# A nanobody against a bacterial DUF192 protein

A phenylalanine in one of the target's loops is the landmark of this site, with side chains from the nanobody's framework, CDR1 and CDR2 gathered around its ring. The target is a bacterial DUF192 domain-containing protein, possibly just one domain of it. Every structure and binding effect described here is computed, not measured.

Target sequence: MKIRTHLKSGMKLVDMKLCGTSLQVEVASTPAEKQKGLMFRQALPENQGMLFRFNKPQQVSFWMDNTAIPLDVGFFTGDGKLREVHSLKPFDLNSVSSKRKDIQYALEVNRGWFKHHCQ

Starting nanobody: QVQLQESGGGLVQAGGSLRLSCVASGRTYSVYNIVWFRQAPGKERKFVAAIQGANTYYAESVKGRFTISRDNAKNTVHLQMNSLKPEDTAVYYCHSSDDYGTDQYWGKGTQVTVSS

Structure prediction before any mutation:
């Protein structure tokens, strides 16, 4: 993971590489940043996403309150390995939880991104 | 404290129309971001339509039949429901939150019943 930091809208912006493809991600680390996520956004550029950082291995849950963008979420262990990919329906209030209890990162991207780039 | 109040529900024949309203009250509340959900008995709440600023969004099942709109002067959001079907029968709730999604507000709901 290559990191280049930009300050935009109070969130850290980084470059990363996943599945041979370059991404530019906003990083959500604080509880407030993670709670807001991609709420109220109209669109997400093709190779942009949001990387959620958790301070210890845990089971994680995601919902789509106020979130209009069709998304997929990838769950990673602390070693940076992708373990799970899930679909998230716009405005769906039902949480999608990781099956694993050792997740330390999550990446939200446009629906279909993982299938297109990681298969 | 913010309160949301739905109105305009009722009994209507299939093919008919209803207009729902969501009125916000409270000194600082805005109807800038409002989402309509519906819940049939024994089912989970399902997304229907949303208005977020100038943008509108619809569940696939209601596109072309339902229209969401805002009247800022009356601090009200409307859901115009046309070509109603029996499967639209549910309690309809309006929902809002603050800009960070931390404070959640729900109305008490308004019943819509569509007879065949």

Residues are numbered sequentially along each chain, without an antibody numbering scheme. The landmark is the target's F91. Its loop neighbors in the site include F40, Q42, D65, N66, A68 and L93, while A32, Q35 and K36 offer a helical surface. Each design makes substitutions in the running best, initially the starting nanobody, and is compared with it.

## The loops facing F40 and F91

The binder's N33, in CDR1, rests against the target's F40. What happens with N33→D?

Computed binding goes down sharply, and the design is set aside. D33 only grazes F40. Aspartate is nearly the same shape as asparagine, so the likely problem is its charge, which is costly to shield from water beside an aromatic ring.

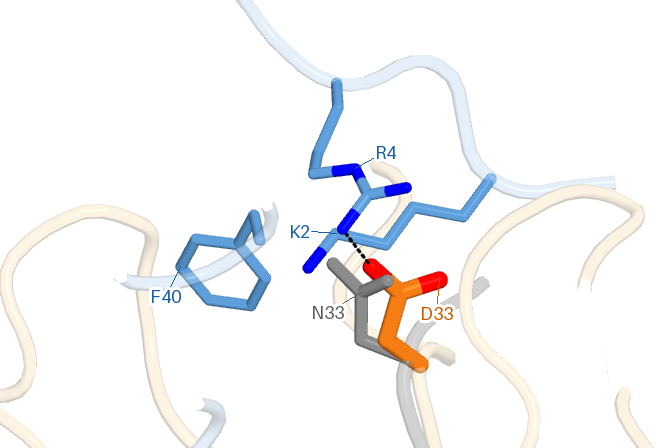
N33→D near the target's K2, R4 and F40, with the old binder laid onto the new pose; in the close-ups, old side chains are gray, new ones orange and target residues blue. Throughout, dashed lines are the polar contacts of just the one model drawn; only those that persist from model to model count as bonds in the text.

In CDR2, Y57 lies against the target's A68 and F91. In CDR3, D98 brushes the target's F40, and the backbone of D99 hydrogen-bonds to its K36. How does a design with Y57→V, D98→M and D99→Y fare?

There is a large drop in computed binding, and none of the three is kept. No reliable pose emerges, so the new contacts are unknown. Valine lacks the reach of tyrosine, and CDR3 trades charges for bulk, but the effects cannot be separated.

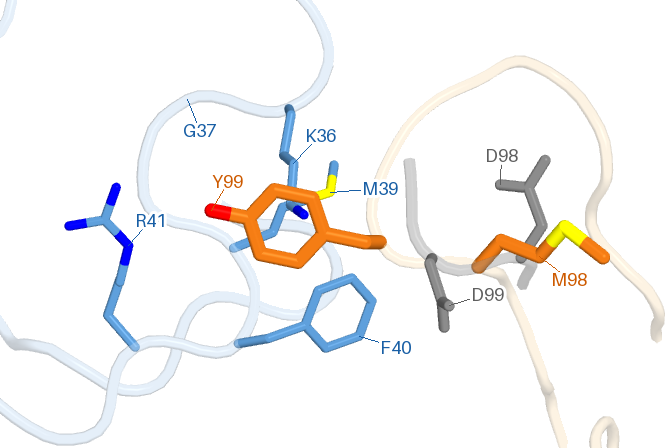
D98→M and D99→Y near the target's K36, M39, F40 and R41, with the variant laid onto the earlier design's pose.

G101 in CDR3 hydrogen-bonds through its backbone to the target's Q35. What does G101→Q do?

Computed binding goes down, so glycine stays. Q101 retains the backbone bond and also presses against the target's Q35, M39 and F40, which shows that added contact need not help. The loop may depend on glycine's conformational freedom, or have too little room for a side chain.

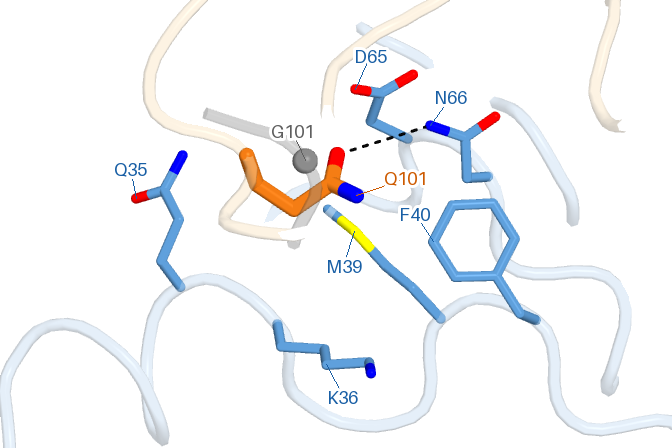
G101→Q among the target's Q35, K36, M39, F40, D65 and N66.

The ring of the binder's Y57 contacts the target's A68 and F91. What follows from Y57→A alone?

Computed binding goes down steeply, the pose becomes uncertain, and tyrosine is retained. This time the loss belongs to a single position. A methyl group cannot cover the same surface as an aromatic ring, which suggests that this packing helps anchor the nanobody.

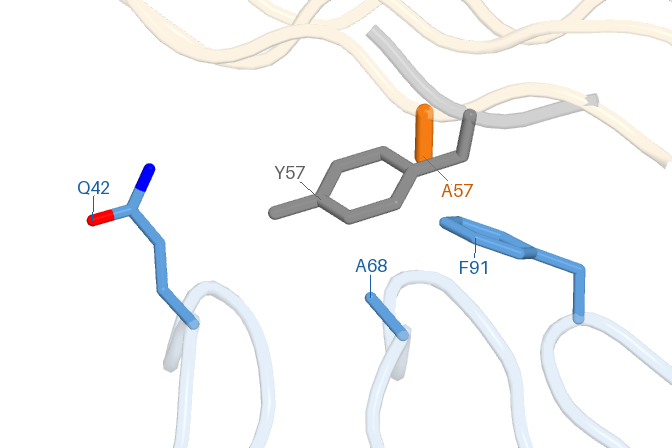
Y57→A beside the target's Q42, A68 and F91.

## CDR1, CDR2 and the middle of CDR3

V31 in CDR1 has no lasting contact with the target. How does V31→I compare?

Computed binding stays about level, and valine remains in the running best. I31 makes no consistent contact either, so its extra carbon apparently has nothing on the target to rest against.

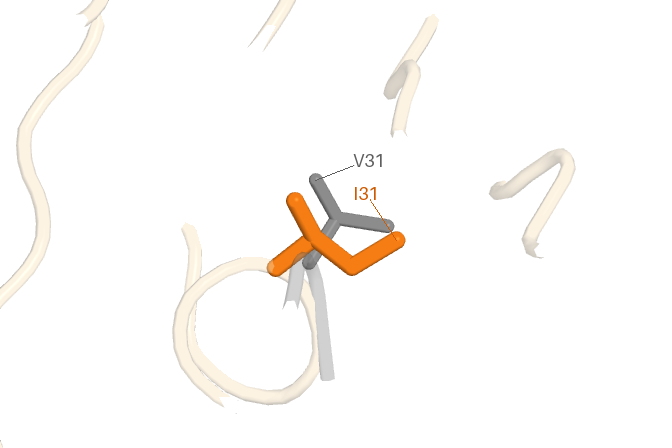
V31→I, with no target residue close enough to be drawn.

The binder's D98 makes only glancing contact with the target's F40. What is the effect of D98→S?

The substitution sends computed binding down and is not kept. S98 just brushes the target's N66, and nearby contacts shift. The binder's S97 gains a hydrogen bond to the target's D65, and Y100 settles against its Q35, while the bonds from H95 to D65 and from the G101 backbone to Q35 disappear. Aspartate may therefore help shape CDR3 despite touching the target so little.

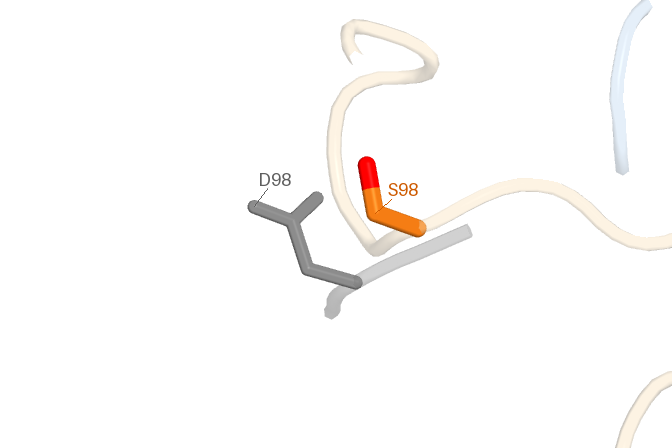
D98→S, with no target residue within drawing range.

Y57 covers the target's A68 and F91, D98 skims its F40, and Y100 in CDR3 leans on its K36. What comes of combining Y57→D, D98→G and Y100→F?

Computed binding goes down a long way, leaving no dependable pose and no substitution to carry forward. Putting a charge in place of the ring at 57 is a plausible cause, given the alanine result. Glycine at 98 could also loosen CDR3, however, and the effect of losing the hydroxyl at 100 is hidden.

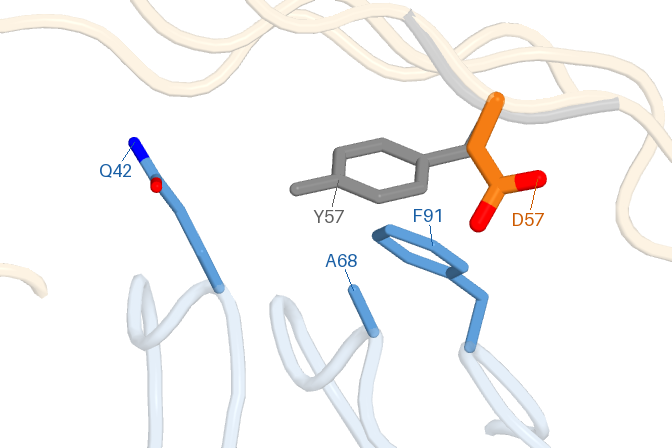
Y57→D near the target's Q42, A68 and F91, with the variant laid onto the earlier design's pose.

The binder's Y100 sits against K36 on the target's helix. How does Y100→R change things?

Computed binding goes up, and this design becomes the running best. R100 touches the target's Q35 and K36 only lightly, so direct contacts do not explain the gain. A flexible, water-friendly side chain may simply suit this spot, or its positive charge may temper the binder's nearby aspartates.

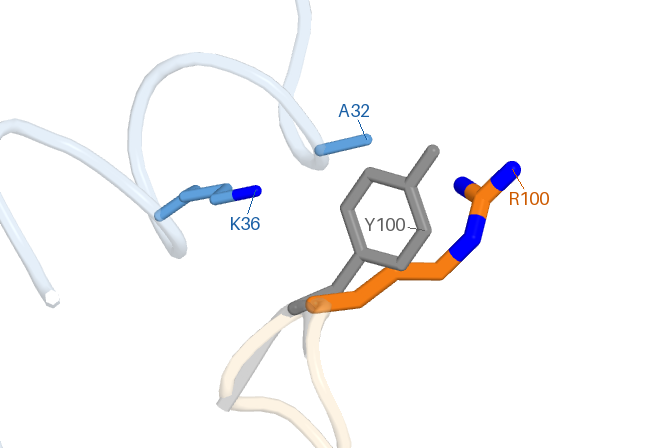
Y100→R beside the target's A32 and K36.

S30 in CDR1 makes no regular contact with the target. What does S30→D bring?

Computed binding is essentially unchanged, and serine stays. D30 also remains clear of the target. Nearby, the binder's Y32 now meets the target's F40, and N33 hydrogen-bonds to its N66, but these additions yield no net predicted benefit.

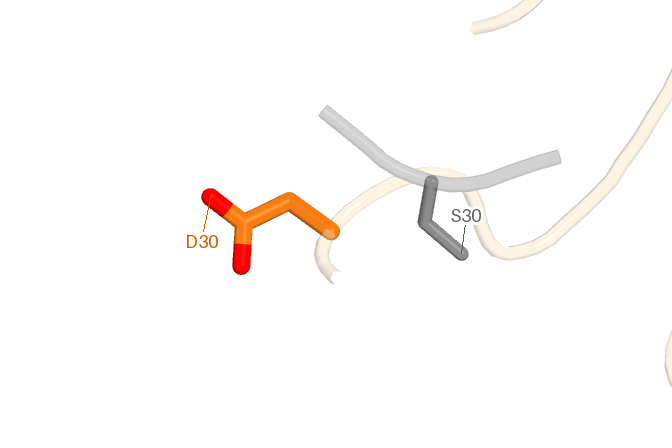
S30→D, with no target residue near enough to appear.

## The surface around F91

The binder's V35, in CDR1, lies against the target's F91. What happens when V35→N puts an amide there?

Down goes computed binding, and valine is retained. N35 hydrogen-bonds to the target's N66 instead of packing against F91, and the binder's H95 loses its bond to the target's D65. The new polar contact probably fails to repay the loss of a nonpolar partner for the ring.

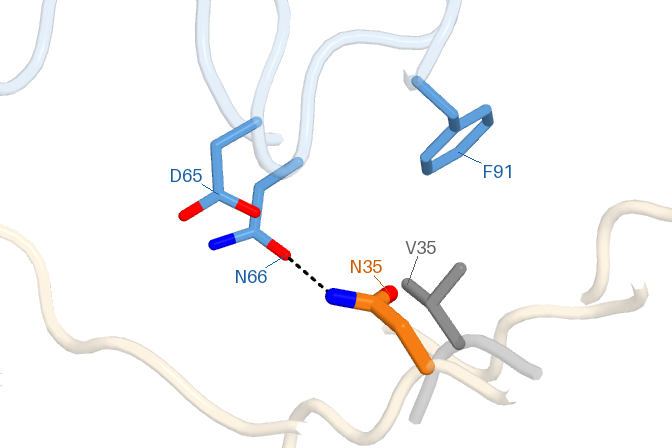
V35→N among the target's D65, N66 and F91.

A50 and Y57 in CDR2 both touch the target's F91, with Y57 also reaching A68, while the D99 backbone bonds to the target's K36. How does the set A50→G, Y57→N and D99→T perform?

Computed binding goes down heavily, no trustworthy pose is found, and the running best stands. Both CDR2 substitutions remove nonpolar surface that faced F91, which is a likely explanation. The share owed to each substitution, including the one at 99, is unknown.

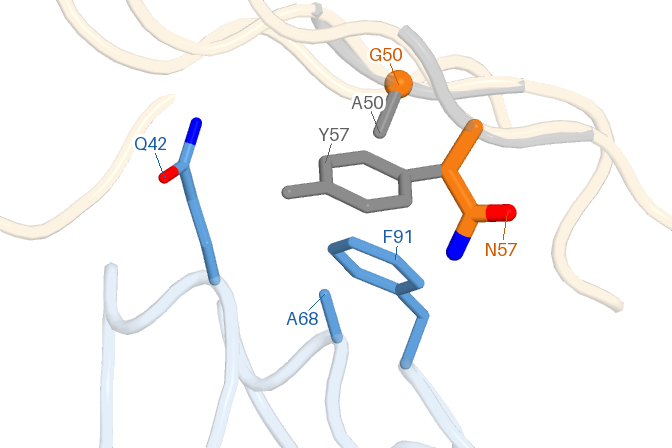
Y57→N and A50→G near the target's Q42, A68 and F91, with the variant laid onto the earlier design's pose.

## The target's helix and the binder's loops

Further along CDR3, T102 grazes the target's Q35, D103 has no stable contact, and Q104 hydrogen-bonds to the target's D65. What is the result of T102→Q, D103→E and Q104→S together?

Computed binding goes up, and all three join R100 in the running best. Q102 rests on the target's A32 and hydrogen-bonds to its backbone. E103 and S104 make no lasting contact, and the bonds to the target's D65 from both position 104 and H95 are gone. Glutamine's longer reach to the helix could account for the gain, though this design cannot single it out.

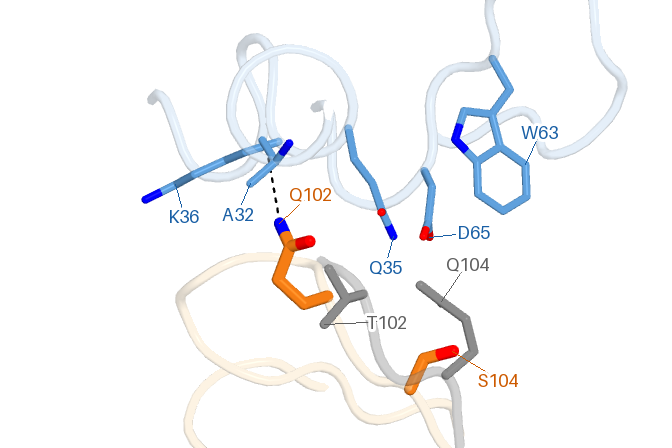
T102→Q and Q104→S with the target's A32, Q35, K36, W63 and D65.

The binder's Y57 meets the target's A68 and F91, the G101 backbone bonds to its Q35, and Q102 engages its A32. What do Y57→I, G101→F and Q102→F do as a group?

They take computed binding far down and are dropped. With no credible pose, the causes can only be inferred. Isoleucine lacks tyrosine's flat face, a ring at 101 may crowd the loop, and phenylalanine at 102 has no side-chain group for hydrogen bonding.

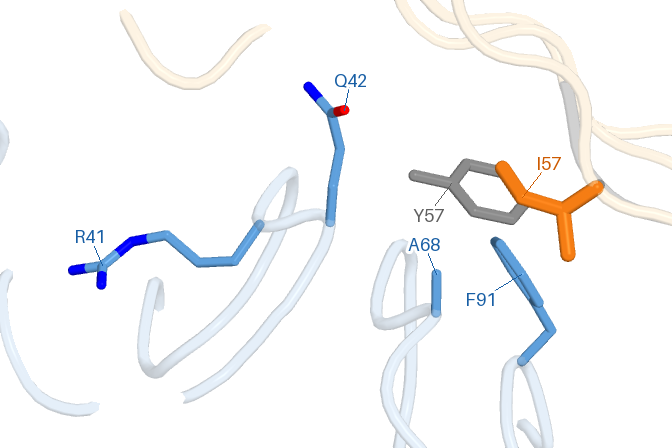
Y57→I beside the target's R41, Q42, A68 and F91.

The binder's Q102 both touches the target's A32 and bonds to its backbone. How does Q102→R fare alone?

Computed binding goes down, so glutamine stays. R102 loses the hold on A32 and merely skims the target's Q35. Arginine can also donate hydrogen bonds, but its larger, charged tip probably fits this spot less well, perhaps partly because the target's K36 is close.

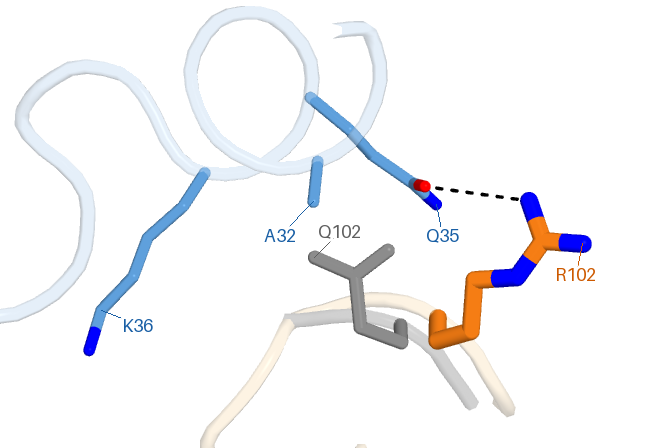
Q102→R near the target's A32, Q35 and K36.

In the running best, R100 lightly touches the target's K36 and F40, Q102 engages its A32, and S104 has no persistent contact. What follows when R100→Y, Q102→T and S104→Q restore the starting residues?

With these reversals computed binding goes down, and they are not adopted. Q104 contacts the target's W63, and both Q104 and H95 bond to its D65 again. Y100 only brushes the target's Q35 and K36, and T102 grazes Q35 without holding A32. The regained bonds apparently do not offset what is given up at 100 and 102.

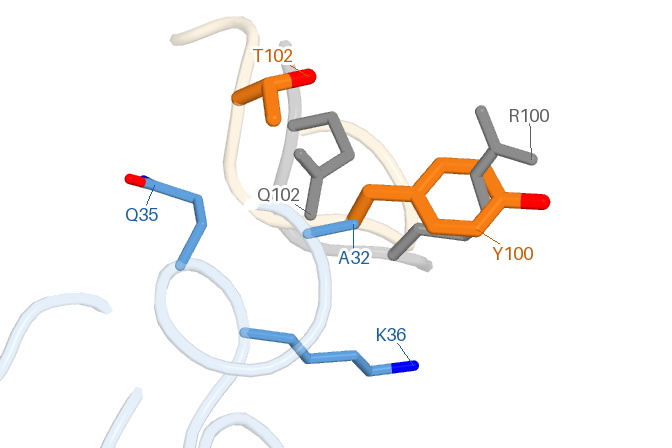
Q102→T and R100→Y beside the target's A32, Q35 and K36.

The binder's G101 still bonds through its backbone to the target's Q35. What does G101→E do?

Computed binding goes down by a wide margin, the pose can no longer be trusted, and glycine is kept. Glutamate is about the size of the glutamine tried earlier. Its greater cost may come from adding a charge near the target's nonpolar M39 and F40, on top of any crowding or loop strain.

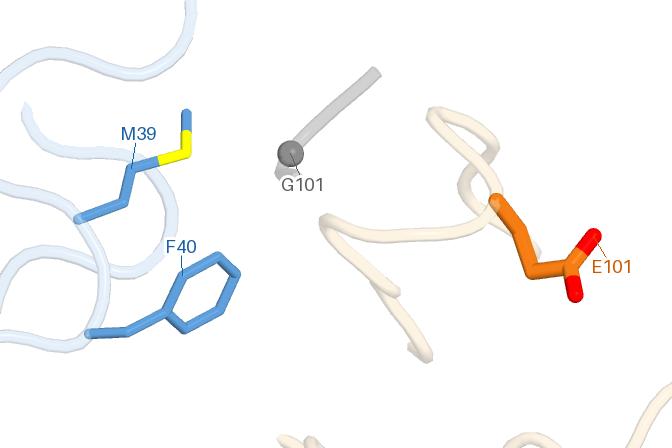
G101→E near the target's M39 and F40, with the variant laid onto the earlier design's pose.

The binder's Y32, in CDR1, has no consistent contact with the target in the running best. What is the effect of Y32→N?

Computed binding goes up, and the substitution is carried forward. N32 makes no steady contact either, so the contacts leave the gain unexplained. An indirect effect on the shape of CDR1 is possible.

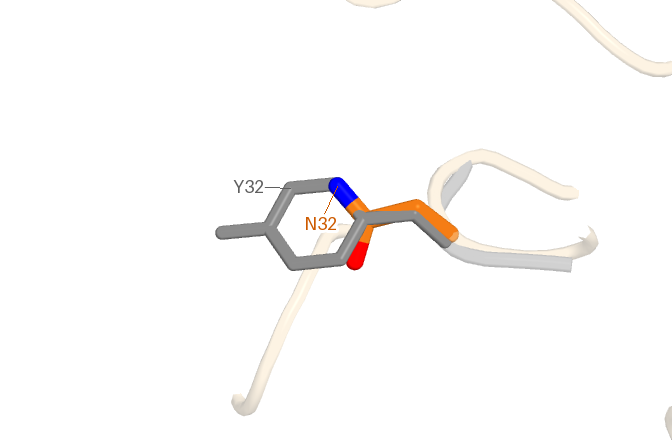
Y32→N, with no target residue close enough to be shown.

## What this target wants from a binder

The best design overall carries Y32→N, Y100→R, T102→Q, D103→E and Q104→S. Its computed binding is far above that of the starting nanobody, and its interface is predicted with confidence.

Final nanobody: QVQLQESGGGLVQAGGSLRLSCVASGRTYSVNNIVWFRQAPGKERKFVAAIQGANTYYAESVKGRFTISRDNAKNTVHLQMNSLKPEDTAVYYCHSSDDRGQESYWGKGTQVTVSS

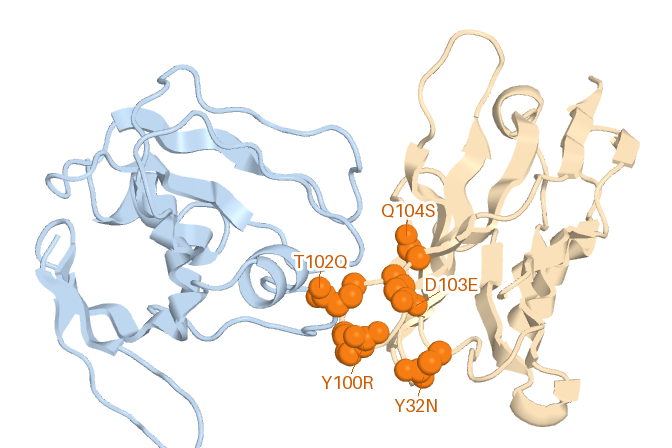
The whole final complex, with the target pale blue, the binder pale orange and side chains that differ from the start as orange spheres.

The predictions favor a largely nonpolar enclosure for the target's F91, built from the binder's V35, F47, A50, Q52 and Y57. Tyrosine at 57 appears especially important: every design that replaces it loses heavily, although only alanine is tested alone. Position 35 prefers valine to an amide, and position 33, against the target's F40, prefers neutral asparagine to aspartate.

Other modelled contacts are never tested by substitution. The binder's F37 and W106 cover the target's L93, while E44 bonds to its N94, N55 to its Q42, and Q52 and S97 to its N66.

Along the target's helix, the predictions favor CDR3 backbone bonds from D99 to K36 and from G101 to Q35, with glutamine at 102 reaching A32. Aspartate at 98 may support this loop. Arginine at 100 and asparagine at 32 are favored for reasons the contacts do not reveal, while the substitutions tried at 30 and 31 make little difference and hydrogen bonds to the target's D65 appear dispensable.

The changes to avoid, on these predictions, are stripping nonpolar surface from around the target's F91, placing a negative charge at binder position 33 or 101, giving position 101 a sizeable side chain, and trading the glutamine at 102 for arginine.